Student: The target is a YbaB/EbfC family DNA-binding protein from Rhodococcus: MLEDVMAGLGEVTAEAMSVDGRVWVQVDGGGGMIALHLAESACRLEAAELSAAILATAHEAARIAARKRDRLLSDLRESFR

The starting nanobody is: EVQLVESGGGVVQPGGSLRLSCAASGFDLRKASLYWYRQAAGIERELIASIDIQDFPDYVDSVKGRFTISRDNSENTMYLQMNSLRAEDTGLYYCAARPREPRPLGEPFAYWGQGTLVTVSS

In silico complex, binder last:
């Protein structure tokens, strides 16, 4: 139980897809980007528009990663009850 | 041919419930991260719920505690149970699937449904 939760924390990753479905980002448990995939159509966006989409998608993935970490820590806390 | 088809949308009173379905054909939902998006009039589409390959669900704060995402692998269908609905939940709801495997030539980056309309009004 405890060992499983601690192992799960070390393996946290999260991912998000942009609103238009052209950007996909994967992050580690700390929110660091570990993969970035772009649809072919993303290359038609203006550079500023693409940069904003990547940043927003990375922030969303990082928020999800934080939620996964919080869930695992909550599970650990409950296992001591 | 891959298709995602949403259903279950409709008109409901505030405080009511709806269950949205996203049925997949031509694609095994177990092989993808799955998403529910919604789009209200005049606002950009927003991600509201996700469930990954390991069945970890996640929600934005505005729906947390009210909405539940799930999937039934035996029916190749994803669900969104929506409880305690509010007027601001009104919008088009889309399901999406992003396969984890490399995309074969000619396949789309992600699969999307056409959307199902949810209207919360008295």

All structures and binding effects discussed here are predicted, not measured. What does the binder swap D52P do?

Tutor: It is predicted to diminish binding. Asp52 in CDR2 forms a salt bridge with target Lys68, and with proline the model finds no reliable pose. Losing the charge or constraining the backbone could be responsible. The starting sequence remains the reference, meaning the best design so far.

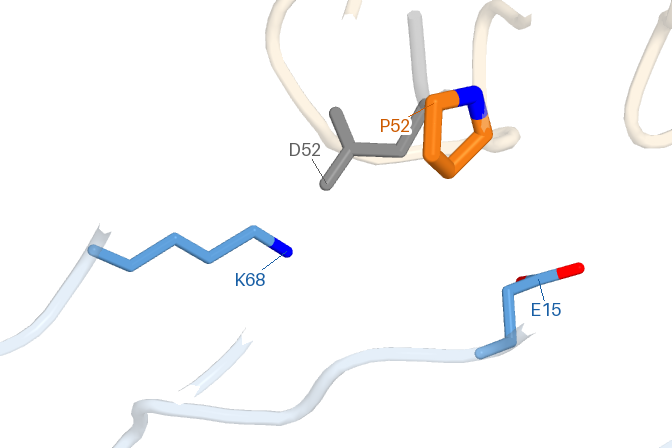
D52P is shown near target Glu15 and Lys68, with the old side chain gray, the new one orange and target residues blue. The close-ups each come from a single predicted structure, whose polar contacts are dashed; some don't hold up in repeat predictions, and the text doesn't count them.

Student: What about Y35T+D52S+R98W+F109Y?

Tutor: This design is far less likely to bind, by the model. In the reference, CDR1's Tyr35 rests against target Met17. In CDR3, Arg98 contacts target Met17 and Trp24 and hydrogen-bonds to His37, while Phe109 nestles against target residues 22–24 and 37–39. Changing these along with Asp52 leaves no convincing complex, and no single swap can be blamed.

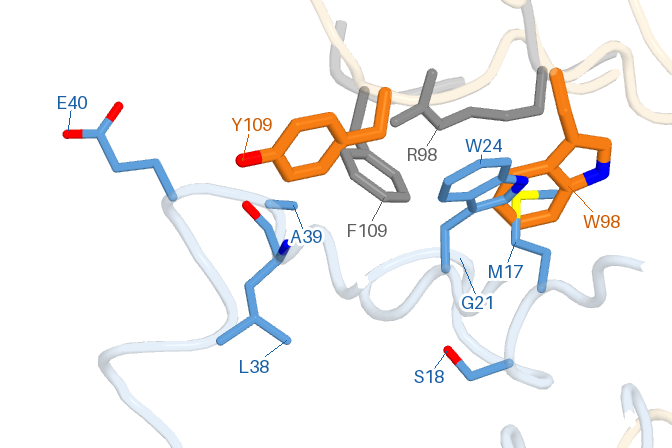
F109Y and R98W are overlaid on the reference pose beside target Met17, Trp24, Leu38 and Ala39.

Student: And Y35V+D52Q+D58Y+R98M?

Tutor: It is predicted to bind much more weakly. The swaps remove the CDR2 charges that pair with target Lys68 and Arg67, shrink a side chain covering Met17, and replace the arginine bonded to His37. These losses may add up, though the new pose is too uncertain to inspect.

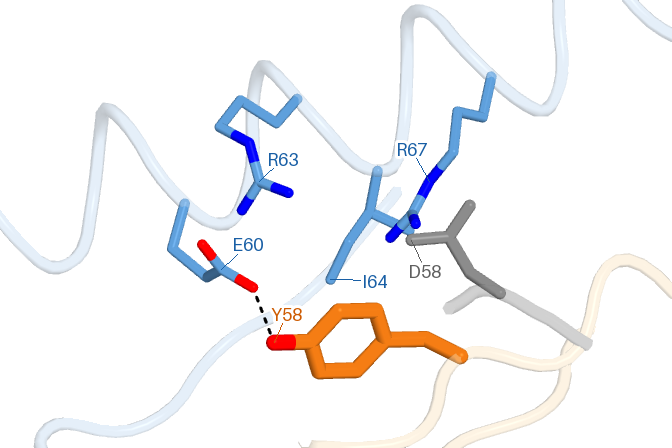
D58Y appears with target Glu60, Arg63, Ile64 and Arg67.

Student: How does Y59Q fare?

Tutor: It is predicted to be tolerated. Tyr59 in CDR2 has no lasting target contact, and glutamine only grazes target Arg63 and Arg67, suggesting a peripheral position. The reference keeps tyrosine.

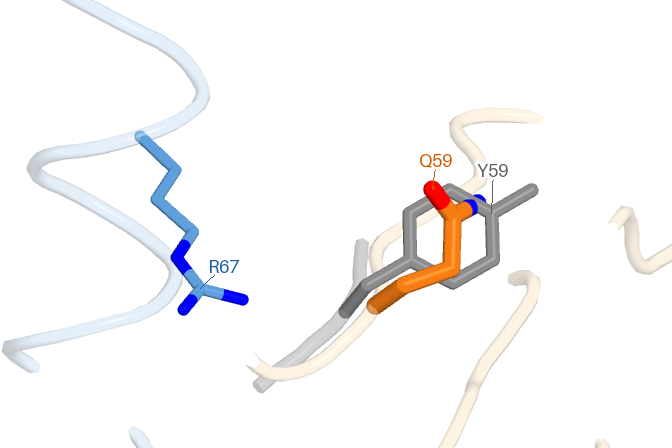
Y59Q is shown beside target Arg67.

Student: What happens with Q54D+D58Y+P104S+L105P?

Tutor: The combination is predicted to boost binding and becomes the reference. In CDR2, Asp54 forms a salt bridge with target Lys68, where glutamine had no stable partner. Tyr58 gives up aspartate's bridge to target Arg67, but hydrogen-bonds to Glu60 and lies against Glu60, Ile64 and Arg67. Binder Tyr35 also gains a hydrogen bond to target Glu15. CDR3 positions 104 and 105 make no persistent contact before or after. The credit belongs to the set as a whole.

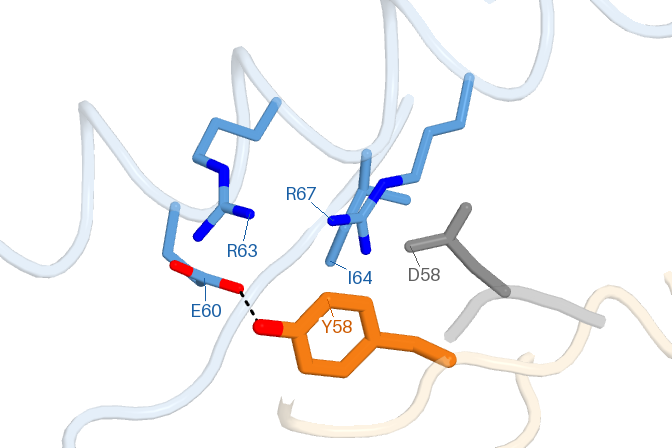
D58Y is drawn among target Glu60, Arg63, Ile64 and Arg67.

Student: What does Y35L+D54S+Y58H+R100F do to that design?

Tutor: It is predicted to be severely damaging, so the reference stands. Leucine cannot supply Tyr35's hydrogen bond to target Glu15, serine lacks Asp54's charge for target Lys68, and histidine may not reach target Glu60 as Tyr58 does. CDR3's Arg100 only brushes target Gln26 beforehand. Without a trustworthy new pose, these explanations remain inferences.

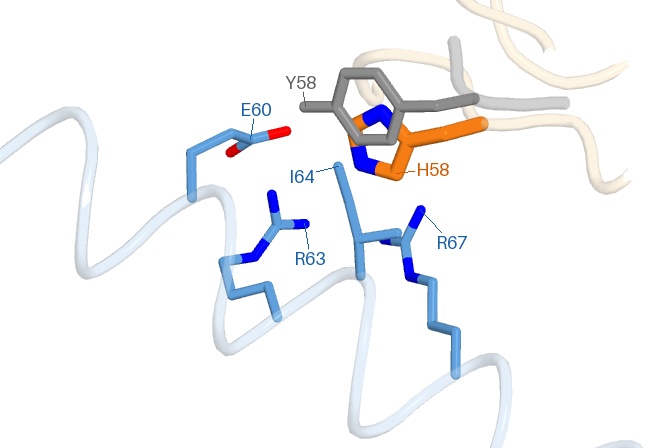
Y58H is shown with target Glu60, Arg63, Ile64 and Arg67.

Student: And I53V+D54S+P57T+Y58D, all in CDR2?

Tutor: This design is predicted to bind more weakly and is set aside. Ser54 loses the bridge to target Lys68. Asp58 bridges to target Arg63 and Arg67 and still touches Ile64, but puts a negative charge beside Glu60 where tyrosine offered a hydrogen bond. Position 53 stays out of steady contact, and 57 skims target Arg71 either way. The loss at 54 is a plausible cause, but it is not isolated.

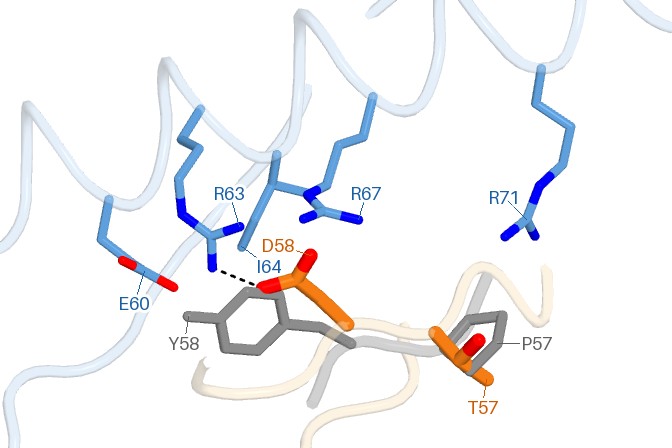
Y58D and P57T appear with target Glu60, Arg63, Ile64, Arg67 and Arg71.

Student: What about F56E?

Tutor: By the model, it makes the nanobody less likely to bind. Phe56 in CDR2 lies along a target helix, against Ile64, Arg67, Lys68 and Arg71. Glutamate might seem suited to those positive charges, yet it yields no dependable pose. Arginine and lysine also have long hydrocarbon stems, which probably favor a broad ring here. Phe56 stays.

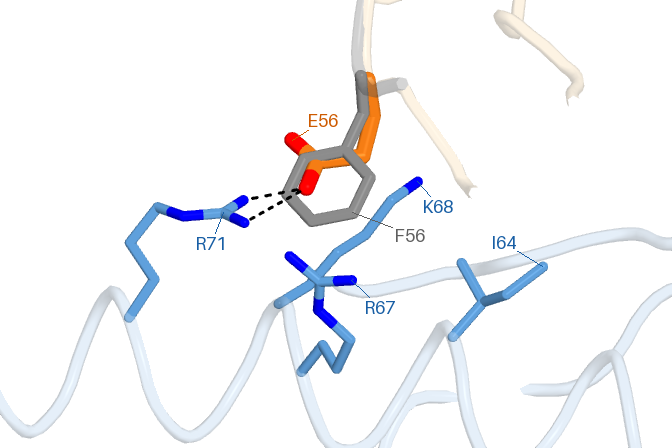
F56E is drawn against target Ile64, Arg67, Lys68 and Arg71.

Student: How does R98N compare?

Tutor: It is predicted to leave binding about the same. The shorter asparagine still touches target Trp24 but loses His37. Binder Tyr35 loses its bond to target Glu15, and framework Tyr37 its contact with target Val19. Meanwhile binder Arg100 bridges to target Glu15 and meets Trp24, which may compensate. The reference keeps Arg98.

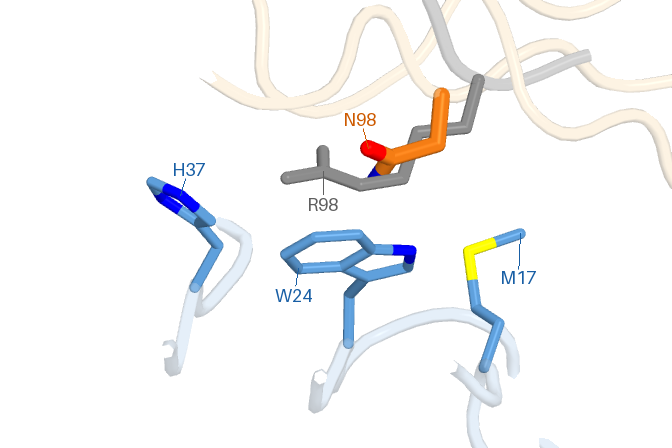
R98N is shown with target Met17, Trp24 and His37.

Student: What does E101N do?

Tutor: This swap is predicted to be advantageous and is carried forward. Neither residue at this CDR3 position has a steady target partner. Elsewhere, framework Leu47 gains contact with target Val19, and binder Arg98 with target Met17. Binder Tyr37 loses its packing against target Met17 and Val19, as does Arg98 against His37. The effect may be indirect; the contacts don't clearly explain it.

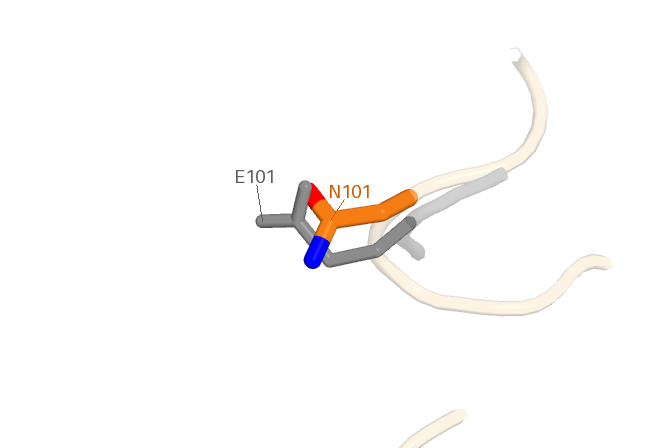
E101N is shown with no target residue near enough to draw.

Student: And Y58D on its own?

Tutor: The design is predicted to bind more tightly, making it the new reference. Aspartate trades tyrosine's hydrogen bond and packing with target Glu60 for salt bridges to Arg63 and Arg67, while keeping Ile64. The backbone of binder Pro57 also gains a hydrogen bond to target Arg67. These attractions apparently outweigh repulsion from Glu60. That suggests the earlier combinations rose or fell through their other swaps, although the surrounding sequence differs.

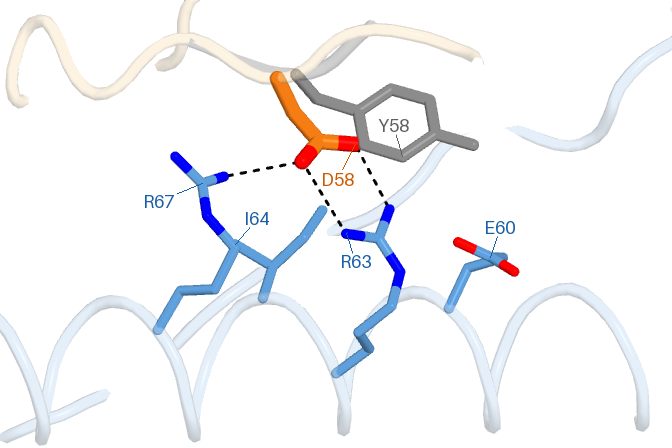
Y58D appears among target Glu60, Arg63, Ile64 and Arg67.

Student: What comes of F56Q+P57Q+D58Y+F109Y?

Tutor: It is predicted to diminish binding sharply and is dropped. The binder loses Phe56's ring and Asp58's charge beside the target helix, along with the proline that may shape that stretch. Tyrosine at 109 adds a hydroxyl where phenylalanine fits among target Met17, Val23, Trp24, Leu38 and their neighbors, perhaps crowding the site. No credible pose emerges to separate these possibilities.

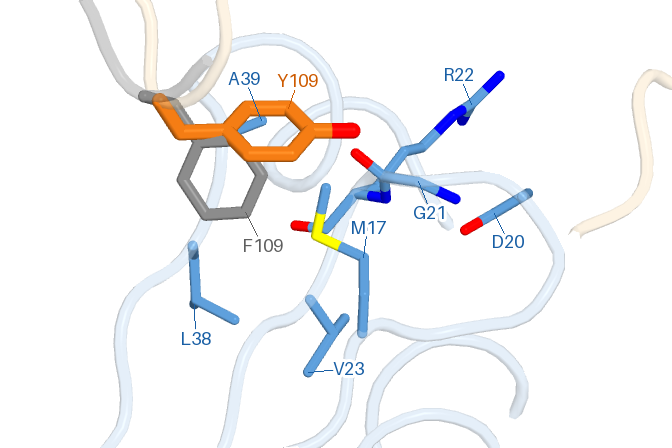
F109Y is overlaid on the reference pose near target Met17, Arg22, Val23, Leu38 and Ala39.

Student: What about K31F?

Tutor: It is predicted to be neutral. Neither lysine nor phenylalanine at this CDR1 position consistently reaches the target, which probably explains why such different chemistry matters so little. Lys31 stays.

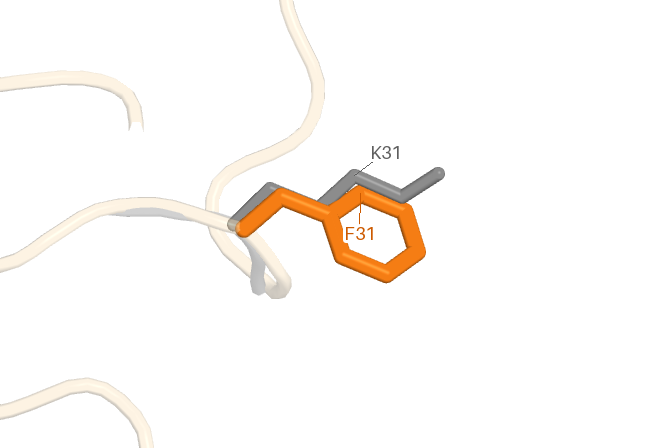
K31F is shown with no target residue within drawing range.

Student: And P57T+D58Y+R98F+N101R?

Tutor: This design is predicted to bind far more weakly. Thr57 loses the backbone bond to target Arg67, and Tyr58 exchanges its predecessor's salt bridges for packing and a bond to target Glu60. Phe98 keeps target Trp24 but loses Met17 and His37, while Arg101 finds no stable partner. Binder Tyr35 and Tyr37 lose hydrogen bonds to target Glu15 and Gly21, respectively. Glu15 gains a bridge from binder Arg100, but also an unfavorable neighbor in binder Asp52. The harm may be spread across the interface, and the reference holds.

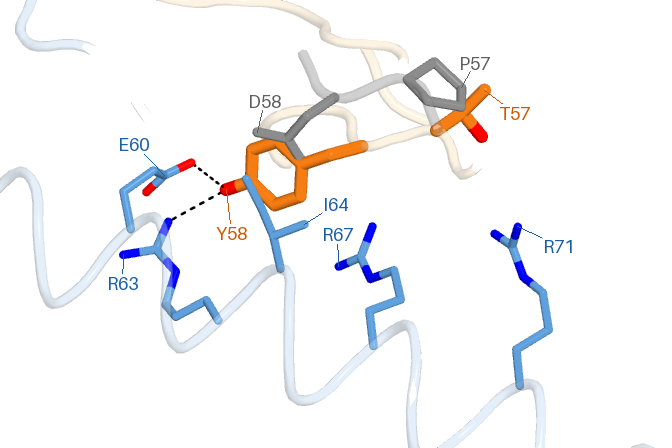
D58Y and P57T are drawn with target Glu60, Arg63, Ile64, Arg67 and Arg71.

Student: How does S104R fare?

Tutor: The swap is predicted to be tolerated, without a clear gain. Like serine, arginine at this CDR3 position makes no sustained target contact, so its charge seems to go unused. Ser104 is retained.

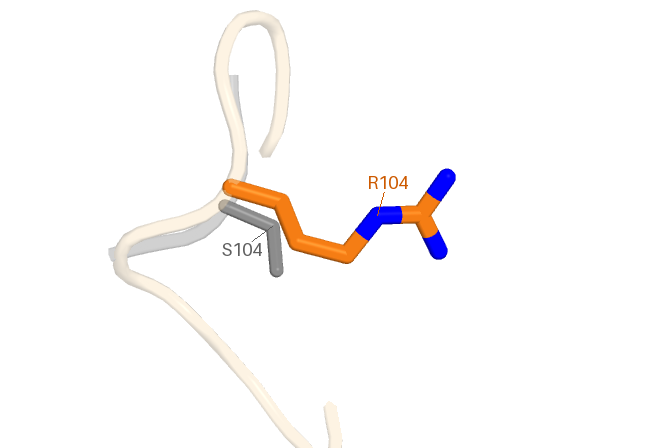
S104R appears with no target residue close enough to include.

Student: What does D54Q do?

Tutor: The design is about as likely to bind as the reference, by the model. Glutamine replaces the salt bridge to target Lys68 with a hydrogen bond, and binder Arg103 gains a hydrogen bond to target His37. A neutral polar partner therefore seems sufficient at 54 in this setting. The reference keeps aspartate.

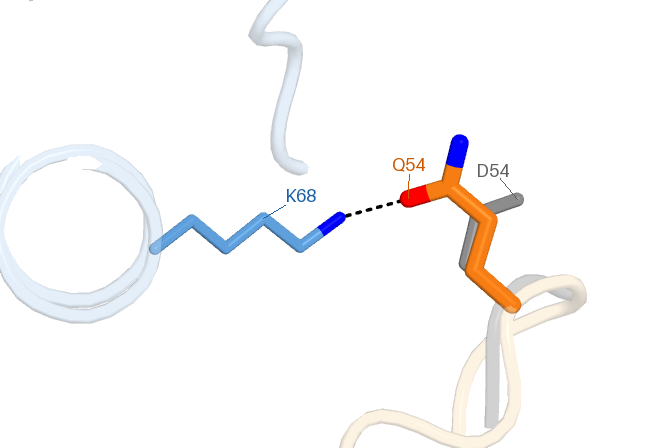
D54Q is shown beside target Lys68.

Student: Which design comes out best overall?

Tutor: The one carrying Q54D+E101N+P104S+L105P, with position 58 back at its original aspartate. It is predicted to bind far more tightly than the start, in a confidently modelled complex: EVQLVESGGGVVQPGGSLRLSCAASGFDLRKASLYWYRQAAGIERELIASIDIDDFPDYVDSVKGRFTISRDNSENTMYLQMNSLRAEDTGLYYCAARPRNPRSPGEPFAYWGQGTLVTVSS

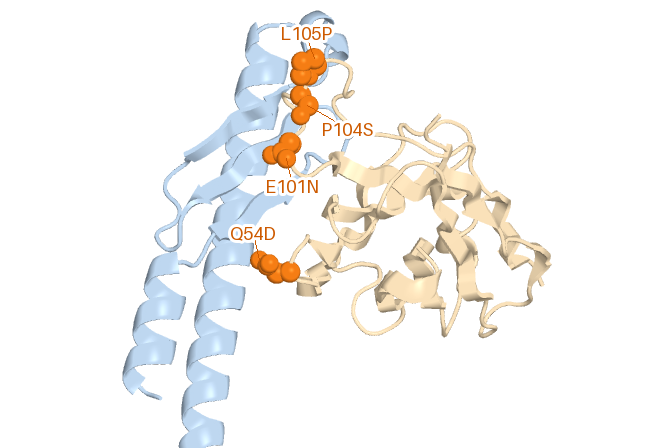
The whole final complex shows the target in pale blue and the binder in pale orange, with side chains that differ from the start as orange spheres.

Student: So what does this target want from a binder?

Tutor: Along the target helix, the predictions favor an aromatic ring flanked by acids. Binder Phe56 covers target Ile64 and the nearby basic side chains, Asp52 and Asp54 pair with target Lys68, and Asp58 pairs with target Arg63 and Arg67. Position 54 also accepts glutamine.

On the target's strands and loops, they favor nonpolar packing edged with hydrogen bonds. Binder Phe109 sits by target Val23, Trp24 and Leu38. Binder Ser33 and Tyr35 bond to target Glu15, with Tyr35 also covering Met17, and framework Tyr37, Leu47 and Trp112 hold the target's Ser18–Gly21 loop. None of these positions is swapped alone, so their individual importance is inferred. Binder Arg98 spans target Met17, Trp24 and His37, though asparagine is tolerated there.

The predictions argue against proline at 52, glutamate at 56, tyrosine in place of Asp58, and replacing several interface residues at once. They allow latitude at 31, 59 and 104, and prefer asparagine to glutamate at 101 even without a direct contact.